# Pairing a nanobody with the strands of a DUF4352 domain

A site made mostly of β-strands poses a two-part chemical problem. Its exposed backbone needs hydrogen-bond partners in the right register, while its side chains set small hydrophobic patches right beside charged groups. The target here, a DUF4352 domain-containing protein from Eubacteriales, offers such a site, and the binder is a nanobody (VHH). All structures are computer models, so read every effect on binding as a prediction rather than a measurement.

Target sequence: MLEKVGFELGEKKYVCISVRSTNGKPFDVTSAKYVLRNGEQEENLGTCEIMQKSDTETLLSALIQPMIKGGSYTLEFTYEIPPEILKHEVRIYVS

Starting binder: QVQLVESGGGLVQAGGSLRLSCAASGITTRLYSMAWYRQDPGKQRALVARIYGENIMIYDDSVKGRFTISRDNAKNTVHLQMNSLKPEDTAVYYCNAYDDVTDEEYWGQGTQVTVSS

Residues are numbered sequentially along each chain, not by an antibody scheme. At the start, the binder's CDR2 runs alongside a target strand, with N55, M57 and Y59 making backbone hydrogen bonds to target S18, C16 and Y14. Binder Y52, R30 and Y32 meet the target's N-terminal stretch, and framework D61 and K64 lie against target Y14. Each candidate is made from the best design so far, called the parent, and compared with it.

## The CDR2 strand and position 52

Does N55→S/Y59→N in CDR2 leave the predicted affinity intact? No, it drops sharply, and the parent stays. In the parent, binder N55 bonds to and rests against target S18, while Y59 bonds to target Y14 and covers C16. The candidate has no reliable docking position. Both new residues can still make backbone bonds, so lost side-chain packing may be the trouble, but the two mutations cannot be judged separately.

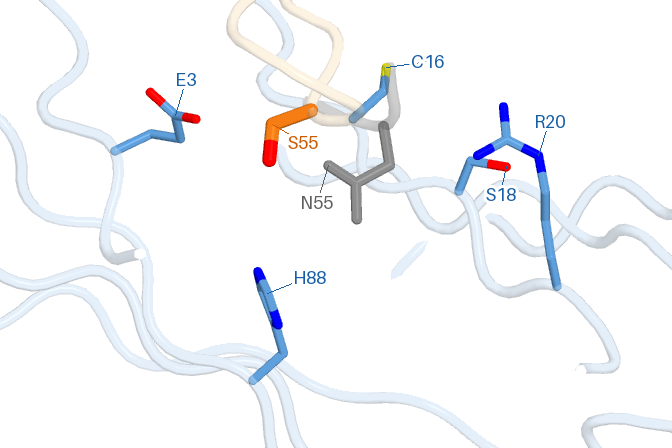
N55→S overlaid on the parent's pose near target S18 and R20, with the old side chain gray, the new one orange and target residues blue. Only one of the repeated predictions is pictured each time, with dashes for its possible hydrogen bonds; only those that persist from model to model count as bonds in the text.

Assume Y52→F/N55→I were introduced in CDR2. Is binding predicted to drop? Yes, steeply, so the pair is discarded. Binder Y52 normally lies on target E3 and V5 and hydrogen-bonds to the backbone of G6. Phenylalanine keeps the ring without the hydroxyl, and isoleucine puts a branched hydrocarbon beside target S18. The complex can no longer be modeled with confidence, and either change could be responsible.

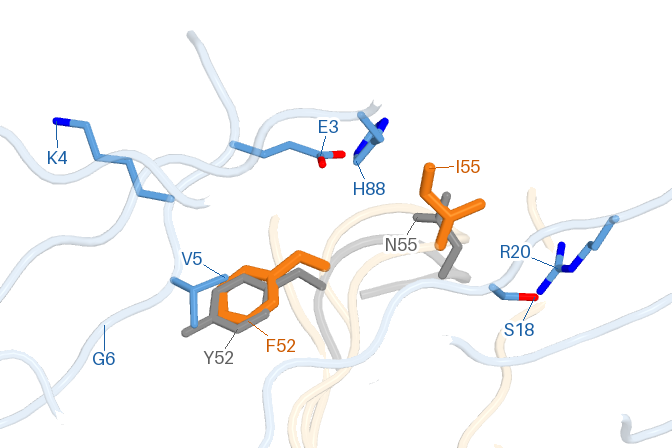
Y52→F and N55→I with target E3, V5, G6, S18 and R20.

If you tried Y52→I alone, what would you expect for binding? A large predicted decline, with no dependable pose, so the parent is retained. Isoleucine is hydrophobic enough to suit target V5, but it is shorter than tyrosine, has no flat face and offers no side-chain hydrogen bond to G6. Hydrophobicity alone appears insufficient here.

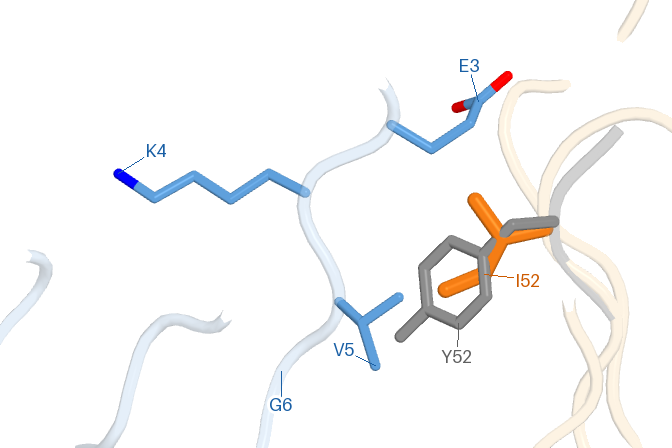
Y52→I superimposed on the parent's pose beside target E3, K4, V5 and G6.

Does Y52→G/N55→L reduce the modeled affinity? Yes, it seems to decrease greatly, and neither mutation is kept. Glycine removes the whole side chain that covers target E3 and V5, while leucine replaces a polar amide next to target S18. No clear binding mode emerges. Given the previous candidate, the change at binder position 52 could be enough, which leaves the leucine's effect unknown.

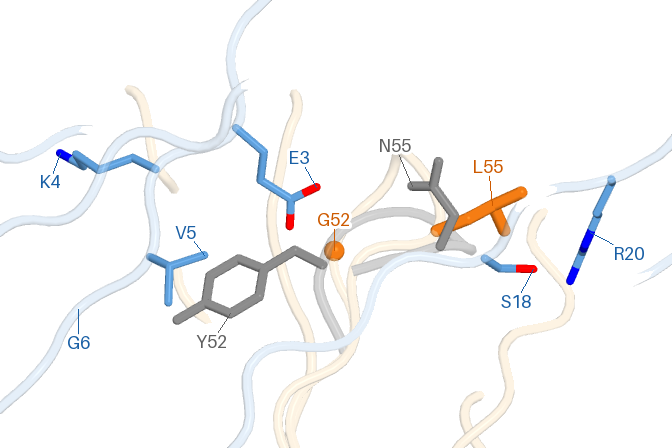
Y52→G and N55→L with target E3, V5, G6, S18 and R20.

## CDR3 and the CDR2 turn

Does D99→S in CDR3 leave the predicted affinity intact? Yes, it is about the same, and the parent stays. Neither the aspartate nor the serine makes a lasting contact with the target, so removing this charge has no evident partner to affect.

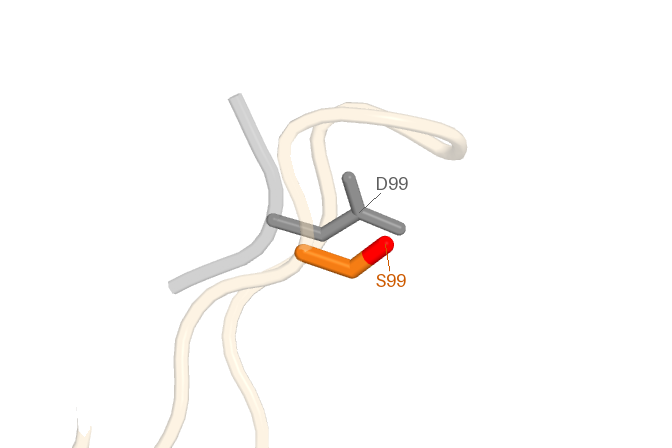
D99→S, with no target residue close enough to be drawn.

Assume G53→Y/Y59→E were introduced in CDR2. Is binding predicted to drop? Yes, heavily, and the candidate is set aside. Binder G53 only grazes target E3, so a tyrosine adds considerable bulk to a tight turn. Glutamate at binder position 59 puts a charge where a ring covered target C16. Crowding or lost packing could explain why the model finds no trustworthy arrangement.

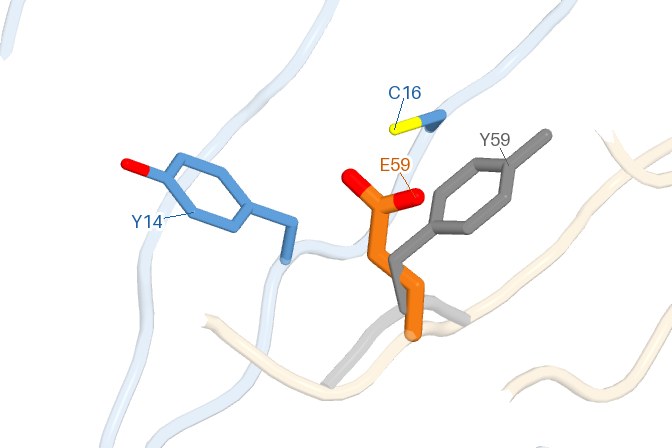
Y59→E placed on the parent's pose next to target Y14 and C16.

If you tried E54→D in the CDR2 turn, what would you anticipate? Essentially no change in predicted binding, so the parent keeps E54. The backbone hydrogen bond to target R20 survives, and the shorter aspartate adds a salt bridge to that arginine. An exposed ion pair must compete with water, which may be why the extra contact brings no clear gain.

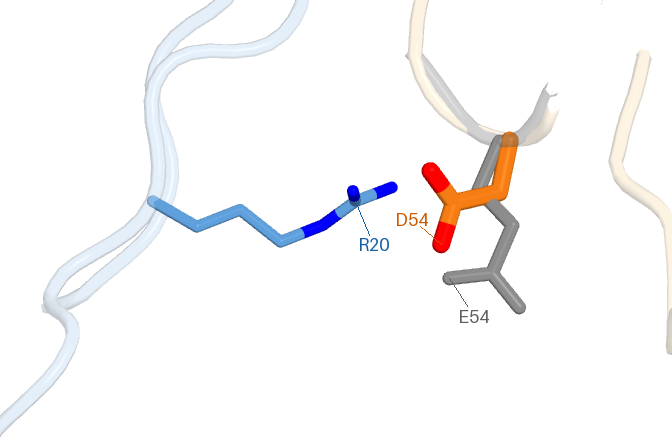
E54→D beside target R20.

Does Y52→F/Y59→V reduce the computed affinity? Yes, it seems to fall a long way, and the parent is unchanged. Binder position 52 loses the hydroxyl that can reach target G6, and position 59 trades its ring over target C16 for a short branched group. Valine suits strands in general, yet this candidate has no convincing pose. The cost cannot be divided between the two sites.

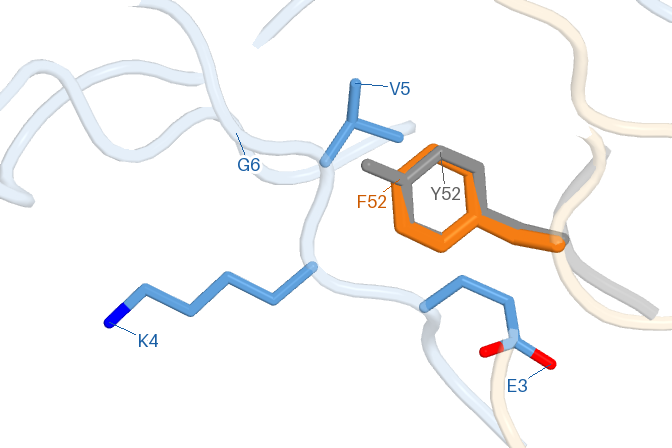
Y52→F overlaid on the parent's pose near target E3, K4, V5 and G6.

## Along the paired strands

Does I56→V/I58→T in CDR2 leave the predicted affinity intact? It actually increases, and this candidate becomes the parent. Binder V56 keeps the contact with target V90 but gives up E3, while T58 stays against target K13 and V15 and leaves V5. Elsewhere, binder Y52 gains packing on target K4, and framework T68 gains a hydrogen bond to target K53. Both new residues are smaller but still β-branched, so they may preserve the strand while letting it settle better. Neither can be credited alone.

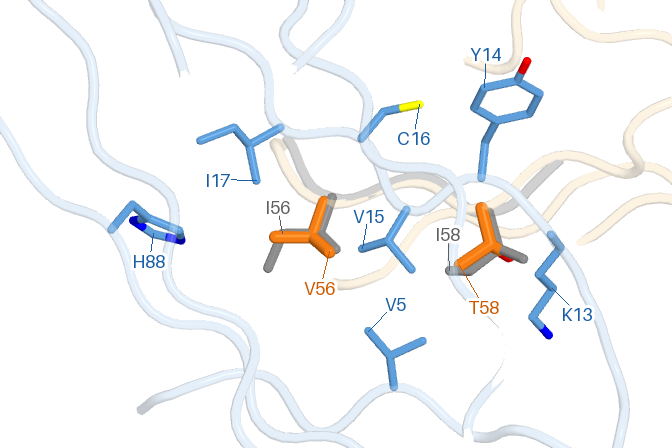
I56→V and I58→T among target V5, K13, V15 and H88.

Assume Y52→G/M57→L were introduced. Is binding predicted to drop? Yes, severely, and both mutations are dropped. Binder Y52 now covers target E3, K4 and V5 as well as bonding to G6, and glycine removes that side chain entirely. Leucine branches where the flexible M57 lies on target C16. With no credible pose and position 52 also changed, little can be concluded about leucine.

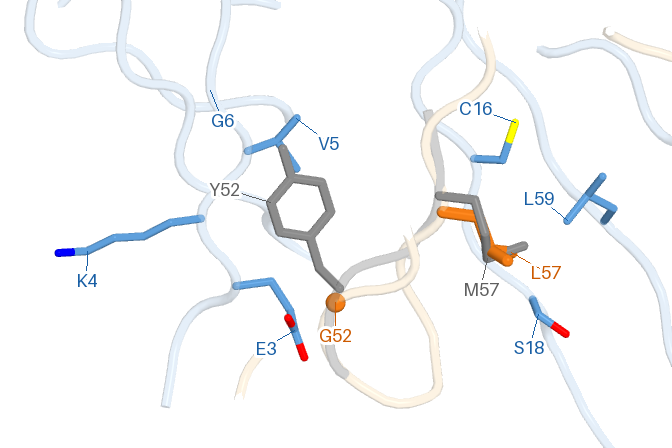
Y52→G and M57→L with target K4, V5, G6, C16 and L59.

If you tried Y32→L/Y59→V, spanning CDR1 and CDR2, what would you anticipate? A large decline in predicted binding, so the parent stands. Leucine cannot reproduce the hydrogen bond from binder Y32 to the backbone of target K4, and valine offers target C16 less surface than Y59 does. The docking becomes uncertain. This is another unfavorable combination involving position 59, though that position is never changed alone.

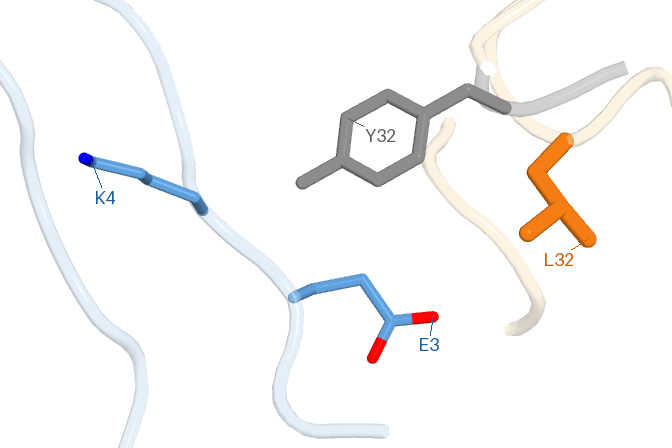
Y32→L superimposed on the parent's pose near target E3 and K4.

Does N55→D/T58→L reduce the modeled affinity? No, it seems steady, and the parent is kept. Binder D55 retains the backbone bond to target S18 and turns the asparagine's hydrogen bond with R20 into a salt bridge. Binder L58 still touches target K13 and exchanges V15 for V5 and F7, while Y52 loses its packing on K4. Gains and losses may cancel, and again a salt bridge to target R20 comes without a net benefit.

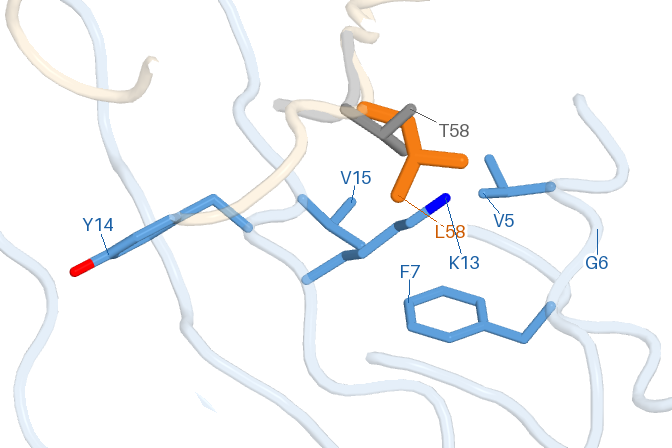
T58→L with target V5, F7, K13 and V15.

Does Y52→R leave the predicted affinity intact? No, it plunges, and the parent keeps its tyrosine. Arginine is long, donates hydrogen bonds and might in principle pair with target E3, but the model cannot place this binder reliably. A flexible, charged chain is probably a poor substitute for a rigid ring lying across target K4 and V5.

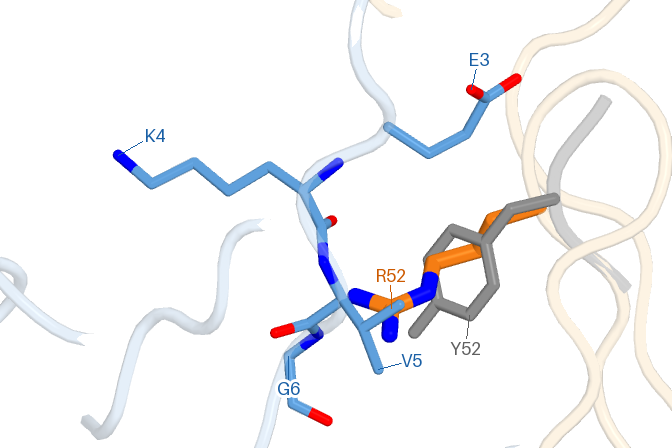
Y52→R placed on the parent's pose beside target E3, K4, V5 and G6.

Assume N55→Y/T58→Y were introduced. Is binding predicted to drop? Yes, by a wide margin, so the parent stays. Two large rings replace compact binder residues, one beside target S18 and R20 and the other against K13 and V15. No well-defined complex results. Since aspartate and leucine are tolerated at these positions, excess bulk at one or both is a reasonable guess.

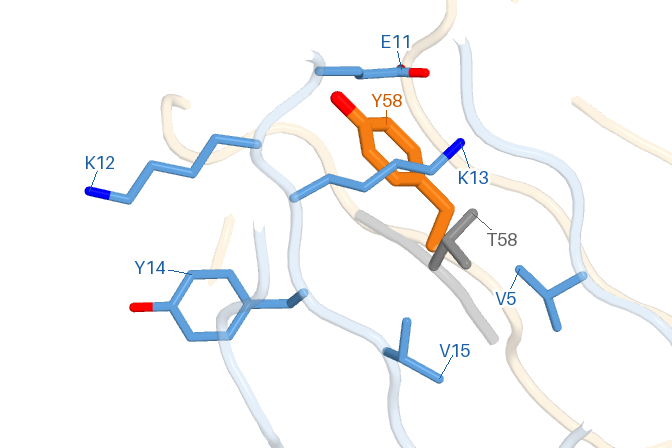
T58→Y overlaid on the parent's pose near target V5, E11, K13 and V15.

If you tried Y52→F by itself, what would you anticipate? A decline in predicted binding, plain but milder than with isoleucine or arginine, and the mutation is not kept. Binder F52 still lies on target E3 and V5 but loses the K4 contact and the hydrogen bond to G6. New packing of binder M57 on target L59 and of T58 on V5 does not compensate. The ring appears to hold the pose, with the hydroxyl adding a useful bond.

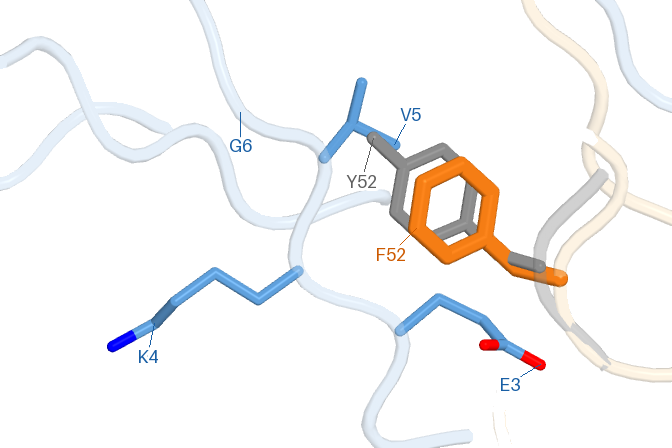
Y52→F with target E3, K4, V5 and G6.

## The CDR2 turn and CDR1

Does G53→N/N55→S reduce the computed affinity? No, it seems to increase, and this candidate is the new parent. Binder N53 rests against target E3, where glycine had no steady contact. S55 keeps the backbone bond to target S18 but gives up the hydrogen bond to R20. Binder R30 forms a salt bridge with E3, Y32 also meets E3, and M57 reaches target I17. Meanwhile, binder T58 loses target K13 and Y59 loses its backbone bond to Y14.

Better engagement of target E3 may outweigh those losses, although the mutations are not separated. Serine is evidently acceptable at binder position 55 in this setting, which casts more suspicion on Y59→N in the first candidate.

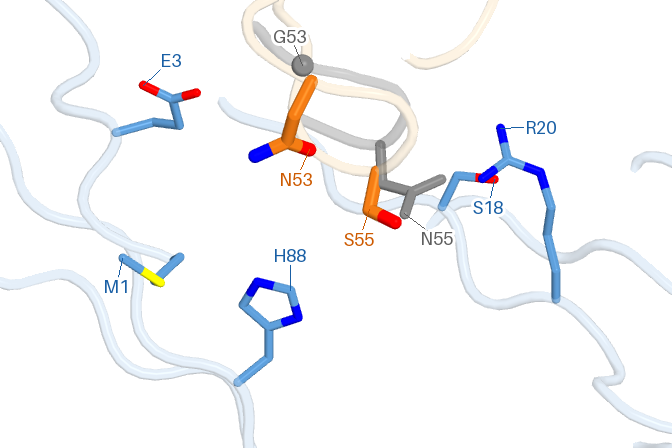
G53→N and N55→S with target E3, S18, R20 and H88.

Does T29→F in CDR1 leave the predicted affinity intact? In fact it rises, and F29 is carried forward. Neither threonine nor phenylalanine here holds a contact with the target. Binder V56 gains packing on target E3, T58 regains K13, and Y59 recovers its backbone bond to Y14. In CDR1, R30 and Y32 let go of target E3, and Y32 loses its bond to K4. The effect may be indirect, through loop shape, but the contacts do not establish why.

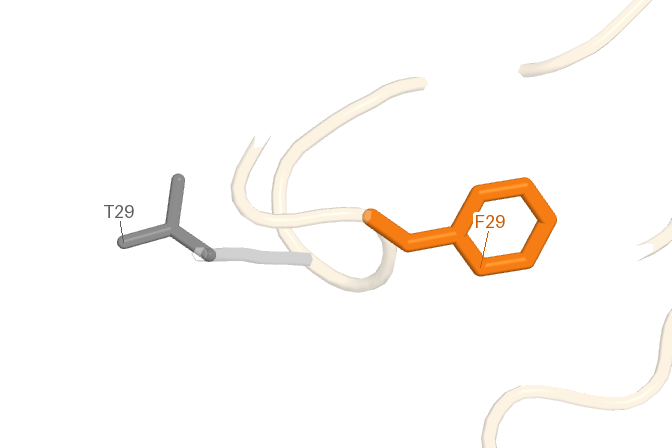
T29→F, with the old binder laid onto the new pose and no target residue close enough to be drawn.

Assume Y32→L/Y52→S were introduced. Is binding predicted to drop? Yes, drastically, with no secure pose, and the parent remains. Binder Y32 has no steady target contact in this parent, so position 52 is the likelier cause. Serine has a hydroxyl, but is probably too short to reach target G6 or cover K4 and V5.

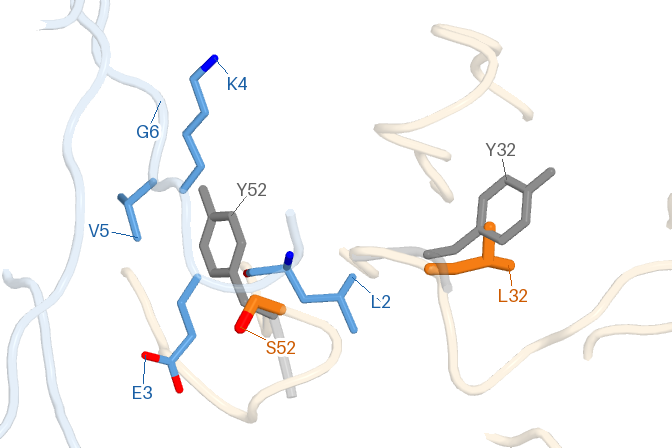
Y32→L and Y52→S superimposed on the parent's pose near target L2, E3, K4, V5 and G6.

If you tried Y52→I/Y59→K, what would you anticipate? A large predicted decline, so the candidate is rejected. Isoleucine removes the binder's ring from target K4 and V5 and its hydroxyl from G6, while lysine replaces the ring over target C16 with a flexible cation. The model settles on no clear complex. Y52→I alone does similar damage in the starting design, so lysine's share is unknown.

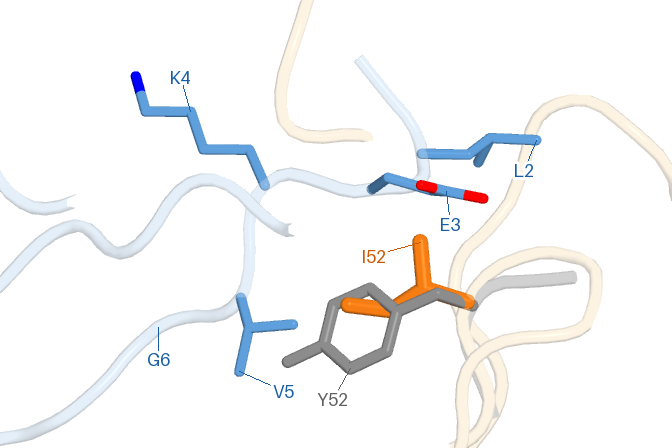
Y52→I overlaid on the parent's pose beside target L2, E3, K4, V5 and G6.

## What this target wants

The best design overall carries T29→F/G53→N/N55→S/I56→V/I58→T. It has a confidently modeled interface and is predicted to bind far better than the starting design.

Final binder: QVQLVESGGGLVQAGGSLRLSCAASGITFRLYSMAWYRQDPGKQRALVARIYNESVMTYDDSVKGRFTISRDNAKNTVHLQMNSLKPEDTAVYYCNAYDDVTDEEYWGQGTQVTVSS

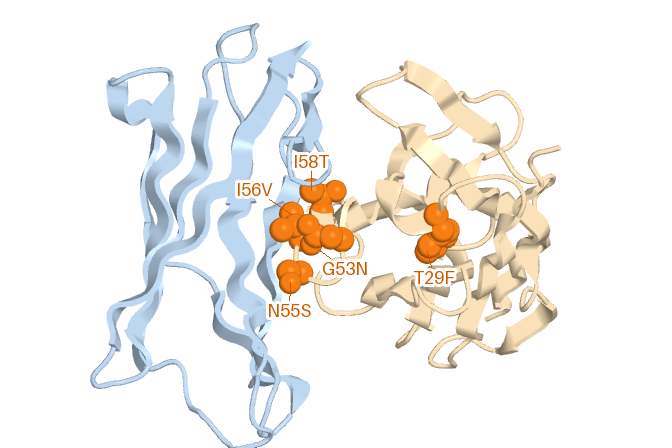
The whole final complex, with the target pale blue, the binder pale orange and the side chains that differ from the start as orange spheres.

The predictions favor a CDR2 that pairs with the target as a strand, with binder S55, M57 and Y59 bonding through their backbones to target S18, C16 and Y14. The clearest side-chain preference is tyrosine at binder position 52, whose ring covers target K4 and V5 and whose hydroxyl appears to secure G6. Binder M57 and Y59 pack on target C16 and are best retained, although their replacements appear only alongside other mutations.

Around this core, the models favor compact side chains: V56 against target E3 and V90, T58 against K13 and V15, and a polar turn in which N53 hydrogen-bonds to target E3, position 55 stays small and the E54 backbone meets R20. The framework also takes part, with binder K64 packing on target Y14 and C16, pairing with E49 and bonding to S61, and T68 bonding to target K53. F29 is favored without a direct contact.

The predictions argue against replacing Y52, and more tentatively against removing the ring at binder position 59 or putting bulky residues at 53, 55 and 58. They show no clear reward for adding salt bridges to target R20.